The target is a plasmid stabilization protein from Desulfobacterales.

Target sequence: MPPVKLVHTCKAEDDPDSIFAYIAEDSSANAFNYIDRMQSAIENLIISPCMGVSCKAKGTDRDCGVLIFEKYLIFYQLDEDDNEITILRILHGSKKYQDLLK

Starting binder: SMLEKYLEILERYLEKLEKAKSLEEAREIAKENIEAVKKSGGDPEVIAFLVAALEKLEKAKDEKTVKRVFREIRYYIRFLKRKLQ

A model of the two together, with the target as the first chain:
Amino acid sequence: MPPVKLVHTCKAEDDPDSIFAYIAEDSSANAFNYIDRMQSAIENLIISPCMGVSCKAKGTDRDCGVLIFEKYLIFYQLDEDDNEITILRILHGSKKYQDLLK
Amino acid sequence: SMLEKYLEILERYLEKLEKAKSLEEAREIAKENIEAVKKSGGDPEVIAFLVAALEKLEKAKDEKTVKRVFREIRYYIRFLKRKLQ
């Protein structure tokens, strides 16, 4: 089976920036550890691409998956033809993310 | 300031890492950066984080780990730049 390619959109690359900054105001060490654990959880999608829940179960029409990491939702799309996972967004679960996914 | 000097050093090394074509090249860049950071004589907390991040890069065994550490360093630089404003 060909290896799964993991990529991030520009918005997904930038989404953790505010998360890091928020935690780092209190502790840079904690911010580093948190983002590292989050990215490690994202990388597990390479092994188990269907481990998330459907985006429709989270109230959006979009055909995507959602990986839950603590209070954050990691939205992703699996392209089986290209064997590629695209990280779309990483957003706090309290946000009205349905509009941000359009 | 000393912090501004470190940000310039980090940005330069991140540019080198973006141009790195192999895991071995990334590790060599990390080795050089670790010594440069230790010699800077700057804020101990900033030095500790940079050294820790660069050690992760040096120990990286695959491209996705390199990209992960690269992102972490970039988020840290952006955080530090905001503190300067």
């Amino acid at each position: 089976m060909p290896p799964v390619k993991l990529v991030h959109t520009c918005k997904a690359e930038d989404d953790p920036d505010s998360i890091f900054a928020y935690i780092a105001e209190d502790s840079s060490a904690n911010a580093f550890n948190y983002i590292d654990r989050m990215q490690s959880a994202i990388e597990n999608l390479i092994i188990s691409p269907c481990m998330g829940v459907s985006c429709k179960a989270k109230g959006t029409d979009r055909d995507c998956g959602v990986l839950i990491f603590e209070k954050y939702l990691i939205f992703y799309q699996l392209d089986e033809d290209d064997n590629e996972i695209t990280i779309l967004r990483i957003l706090h679960g309290s946000k009205k993310y349905q509009d941000l996914l359009k | 300031s000393m912090l501004e000097k470190y940000l310039e050093i980090l940005e330069r090394y991140l540019e080198k890492l973006e141009k790195a074509k192999s895991l071995e090249e990334a590790r060599e860049i990390a080795k050089e950066n670790i010594e440069a950071v230790k010699k800077s004589g700057g804020d101990p907390e900033v030095i500790a984080f940079l050294v820790a991040a660069l050690e992760k890069l040096e120990k990286a065994k695959d491209e996705k780990t390199v990209k992960r550490v690269f992102r972490e360093i970039r988020y840290y630089i952006r955080f530090l730049k905001r503190k300067l404003q």

None of these binders has been made or tested, so all structures and binding effects are predictions.

## F49Y and R71K

With F49Y and R71K, predicted binding holds steady. On binder helix 3, Y49 rests against target S28 and A29 as phenylalanine does. On helix 4, K71 keeps the salt bridge to target E13 but gives up hydrogen bonds to H8 and Q39, which therefore look dispensable. The starting design remains the running best.

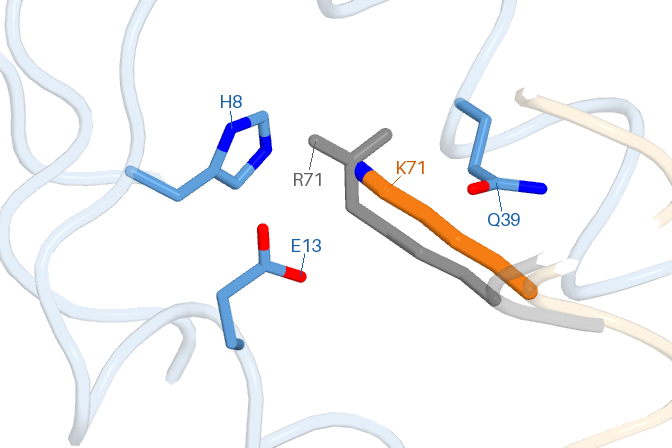
R71K near target H8, E13 and Q39, with the old side chain gray, the new one orange and target residues blue. Each close-up shows one of several predicted models, with close polar atoms joined by dashes; some don't hold up in repeat predictions, and the text doesn't count them.

## K64E

It would seem that K64E leaves predicted affinity where it was. The helix 4 lysine touches target E43, while glutamate also reaches L6 and I46. That extra packing may offset placing two negative charges together. The edit is not kept.

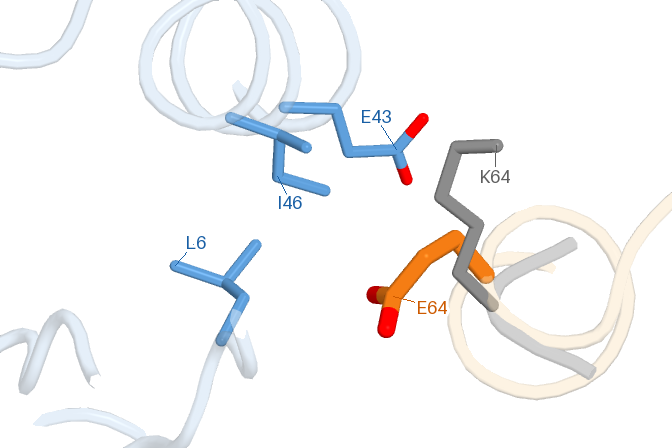
K64E beside target L6, E43 and I46.

## E72M and Y76W

The E72M and Y76W mutant's computed affinity is maintained. On helix 4, M72 removes a like-charge pairing with target D36 and adds packing on I35. W76 stays on target F20 and gains a hydrogen bond to S28. Binder R71 loses target H8, but the contacts do not clearly explain the lack of gain. Neither edit is kept.

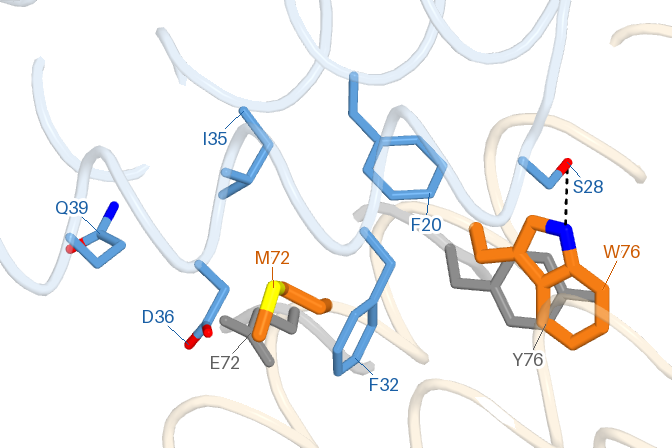
E72M and Y76W among target F20, S28, F32, I35 and D36.

## A26L and K56E

With A26L and K56E, predicted binding weakens sharply, and the mutant cannot be placed reliably. On helix 3, K56 lies against target F32 and pairs with D36, which glutamate would repel. A26, on helix 2, has no lasting target contact, but leucine could disturb the binder's fold. Either edit may be responsible.

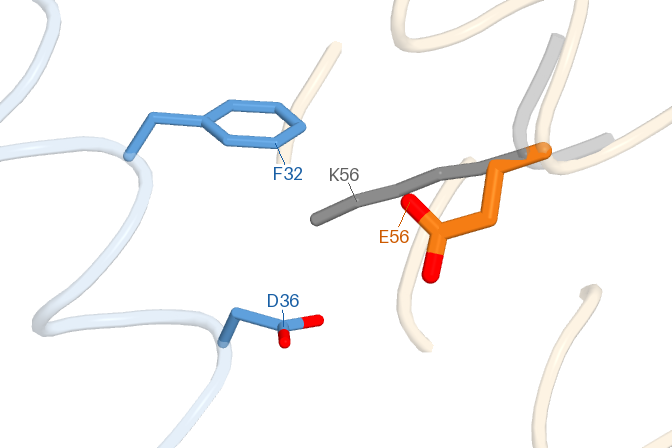
K56E, laid onto the earlier design's pose, near target F32 and D36.

## R68K and R82K

It would seem that R68K and R82K leave predicted affinity far lower, with no dependable binding pose. On helix 4, R68 bridges target D36 and E43 and contacts Q39, whereas R82 only grazes D17 and A21. Lysine probably cannot reproduce the reach of R68's broad guanidinium group, though the pair leaves the cause unproven.

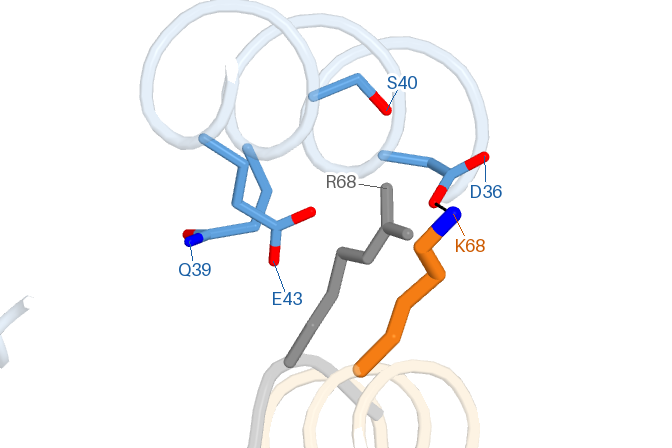
R68K near target D36, Q39, S40 and E43.

## R78M

The R78M mutant's computed affinity falls steeply, and its position on the target becomes uncertain. R78, on helix 4, forms a salt bridge with target D14 and lies against D17. Methionine offers length without charge, suggesting that this acidic patch needs a positive partner.

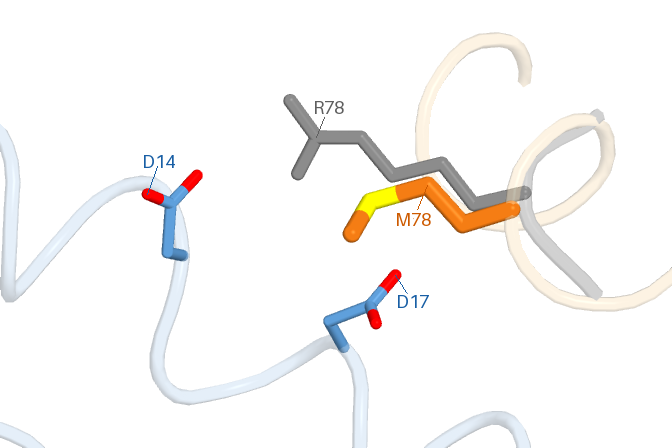
R78M, laid onto the earlier design's pose, near target D14 and D17.

## Y75F

With Y75F, predicted binding weakens greatly, and no convincing complex forms. The helix 4 tyrosine sits against target P16, D17, F20 and I35 and hydrogen-bonds to the backbone of E13. Only its hydroxyl is removed, so a polar tip appears to matter here.

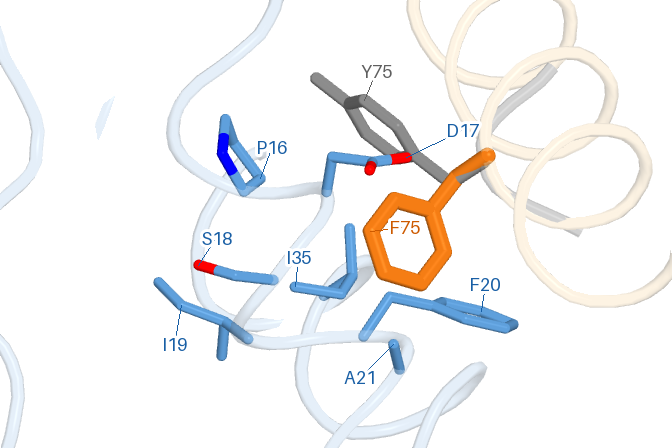
Y75F, laid onto the earlier design's pose, near target P16, D17, F20 and I35.

## R71T

It would seem that R71T leaves predicted affinity lower. Threonine loses arginine's contacts with target H8, E13 and Q39, and new hydrogen bonds from binder E45 to target S28 do not compensate. Since lysine is tolerated, the likely requirement is a long, positive side chain reaching E13.

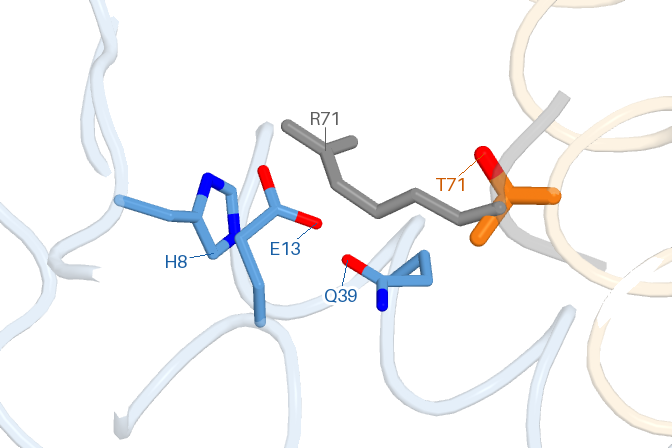
R71T near target H8, E13 and Q39.

## E45Q and Y75R

The E45Q and Y75R mutant's computed affinity increases. On helix 3, Q45 hydrogen-bonds to the side chain and backbone of target S28, where glutamate makes no lasting contact. R75 gives up tyrosine's contacts with target I35 and the E13 backbone, but still covers P16 and F20 and adds a salt bridge to D17. Either edit could supply the gain, and both enter the running best.

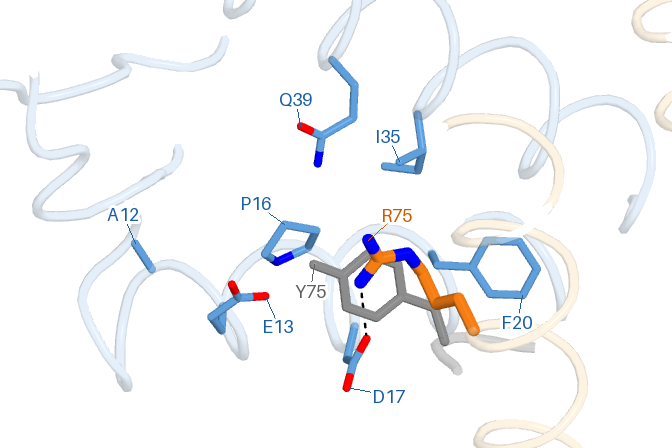
Y75R among target E13, P16, D17, F20 and I35.

## A48Y and K64N

With A48Y and K64N, predicted binding weakens. On helix 3, A48 only brushes target S28 and A29, and tyrosine merely brushes A29. Position 64 stays on the fringe of target E43 and I46. These faint contacts do not explain the loss, and both edits are dropped.

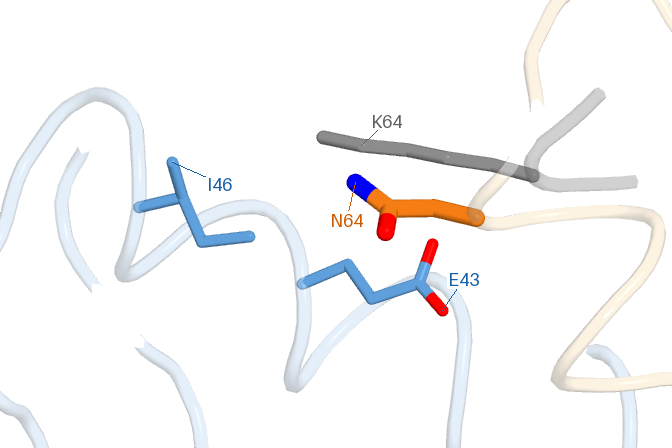
K64N near target E43 and I46.

## R75F

It would seem that R75F leaves predicted affinity much lower, without a trustworthy pose. Phenylalanine cannot replace the salt bridge to target D17. Having fared badly against both tyrosine and arginine, it suggests that position 75 must combine packing with a polar bond.

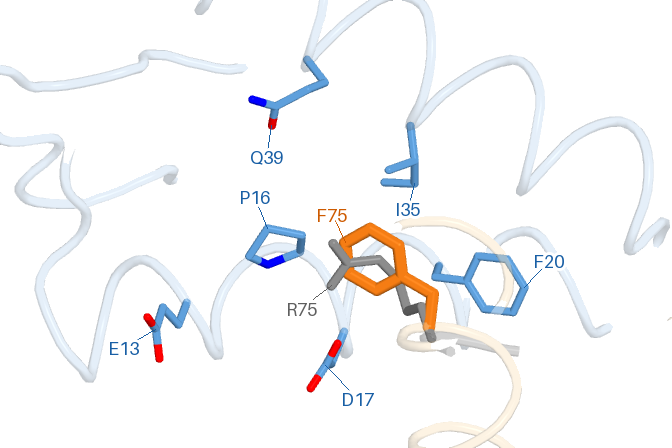
R75F near target E13, P16, D17 and F20.

## E72Y

The E72Y mutant's computed affinity rises. Like glutamate, tyrosine contacts target F32 and I35, but it also packs against D36 and hydrogen-bonds to it. Binder R68 gains a hydrogen bond to target S40. A ring with a hydroxyl plausibly suits this mixed hydrophobic and acidic surface, and methionine, tried earlier, could offer no such bond. Y72 joins the running best.

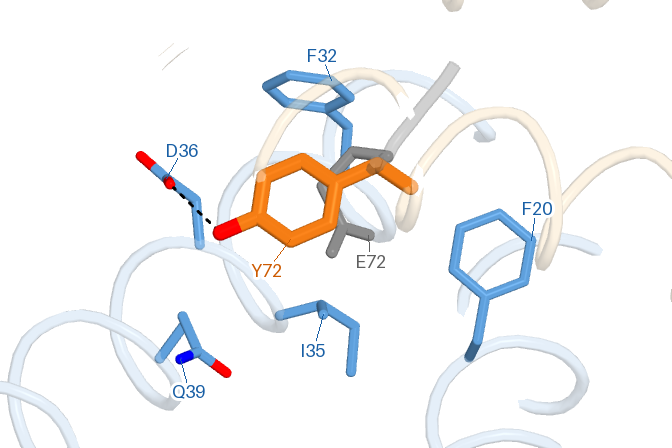
E72Y among target F32, I35 and D36.

## A52L and K64R

With A52L and K64R, predicted binding improves. On helix 3, leucine extends alanine's contact with target F32 to A29, although binder A53 loses touch with F32. R64 forms a salt bridge with target E43 and rests on I46, where lysine now has no stable contact. Better filling and charge pairing may both contribute, and both edits are carried forward.

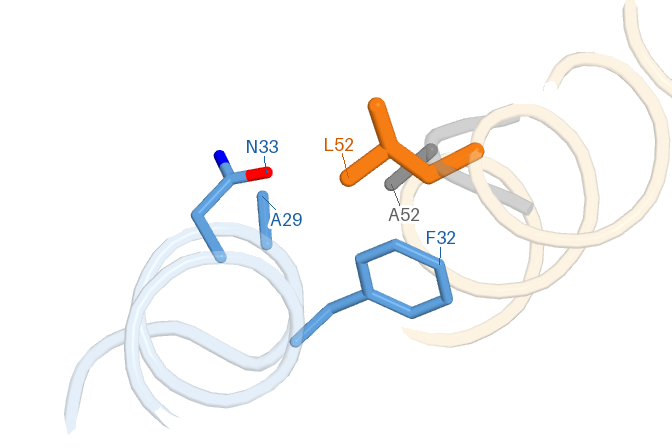
A52L near target A29, F32 and N33.

## F79R

It would seem that F79R leaves predicted affinity far lower. The helix 4 phenylalanine covers target F20, A21, A24 and E25. Arginine retains all but E25 and hydrogen-bonds to the A21 backbone, yet binder K83 loses its salt bridge to E25. This largely nonpolar patch probably prefers a ring to a charge.

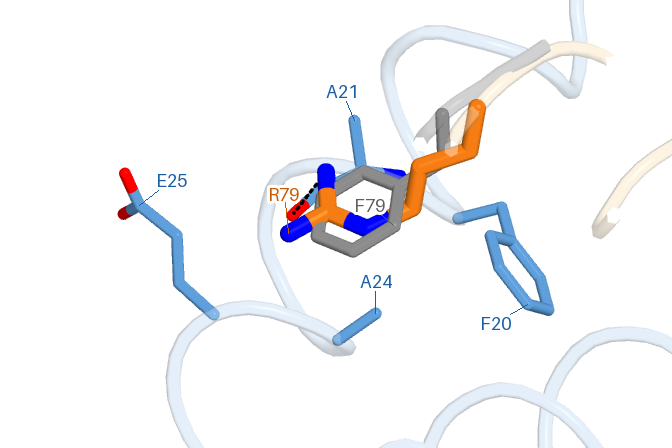
F79R against target F20, A21, A24 and E25.

## R71W and F79L

The R71W and F79L mutant's computed affinity decreases. W71 packs against target E13, P16 and Q39 but cannot form the E13 salt bridge. The smaller L79 keeps target F20 and A21 while losing A24 and E25. Both losses fit earlier results at these positions, though their shares cannot be separated.

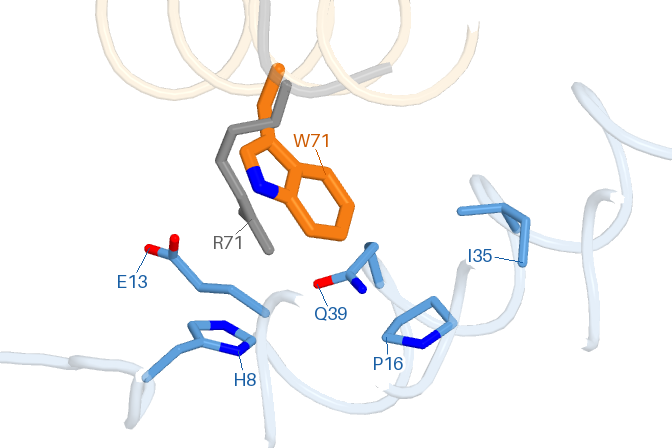
R71W near target H8, E13, P16 and Q39.

## Q45N

With Q45N, predicted binding is essentially unchanged. The shorter amide keeps the backbone-mediated hydrogen bonds with target S28 but loses the one between side chains, which apparently matters little. The running best retains Q45.

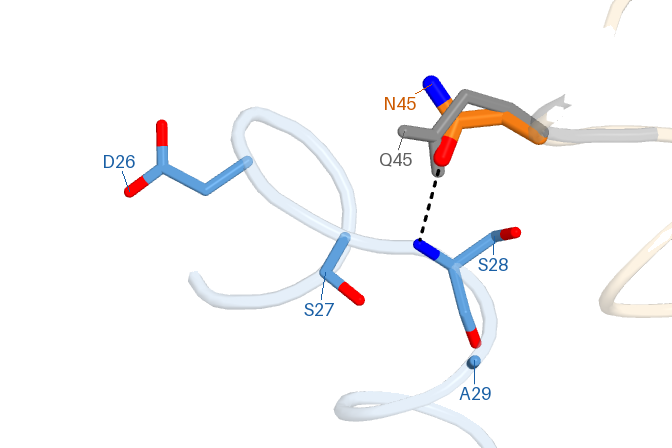
Q45N near target D26, S27, S28 and A29.

## K56I

It would seem that K56I leaves predicted affinity about where it was. Isoleucine stays on target F32 but gives up the D36 salt bridge, while hydrogen bonds shift elsewhere. That bridge looks optional, so any harm from K56E more likely reflects repulsion. K56 stays.

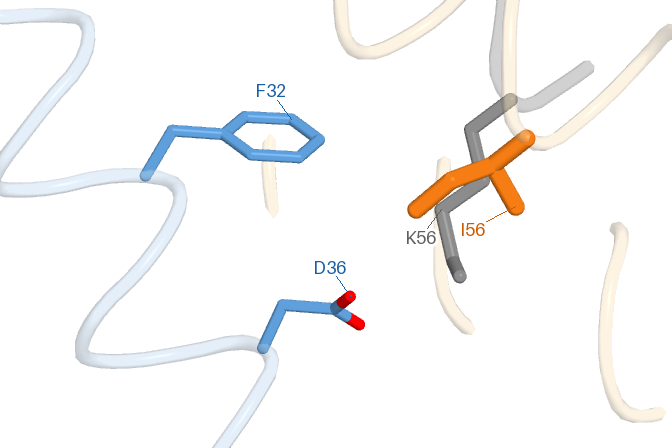
K56I near target F32 and D36.

## The resulting design

The best design carries E45Q, A52L, K64R, E72Y and Y75R. It is predicted to bind far better than the start, with a confidently modelled interface.

Final binder: SMLEKYLEILERYLEKLEKAKSLEEAREIAKENIEAVKKSGGDPQVIAFLVLALEKLEKAKDERTVKRVFRYIRRYIRFLKRKLQ

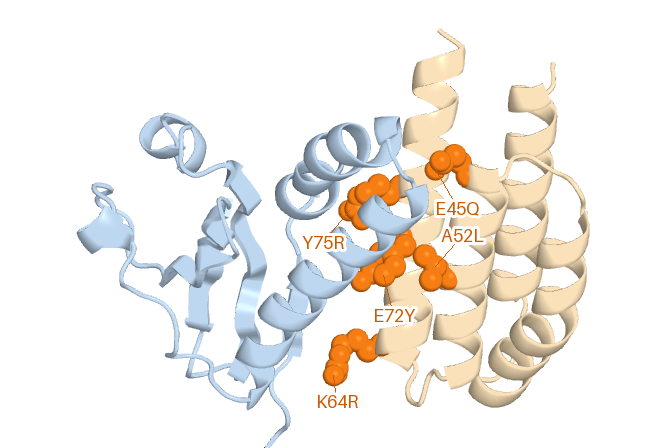
The whole final complex, with the target pale blue, the binder pale orange and side chains that differ from the start as orange spheres.

## What the target wants

The predictions favor hydrophobic packing around target F20 and F32, bordered by positive side chains that meet the target's acids. Binder helix 4 carries most of the interface. It does best with R68 between target D36 and E43, arginine or lysine at 71 for E13, and R78 by D14 and D17. R64 and K83 add salt bridges to target E43 and E25.

Binder positions 72 and 75 favor side chains that both pack and make polar bonds: tyrosine at 72 for target F32, I35 and D36, and arginine or tyrosine at 75 for P16, D17 and F20. Position 79 favors phenylalanine over the target patch from F20 to E25. On helix 3, F49 and L52 extend the packing, either amide at 45 serves target S28, and 56 accepts lysine or isoleucine.

The predictions argue against phenylalanine at 75, methionine at 78, arginine at 79 and threonine at 71. Glutamate at 56, lysine at 68, tryptophan at 71 and leucine at 79 are also suspect, although each is seen only alongside another edit.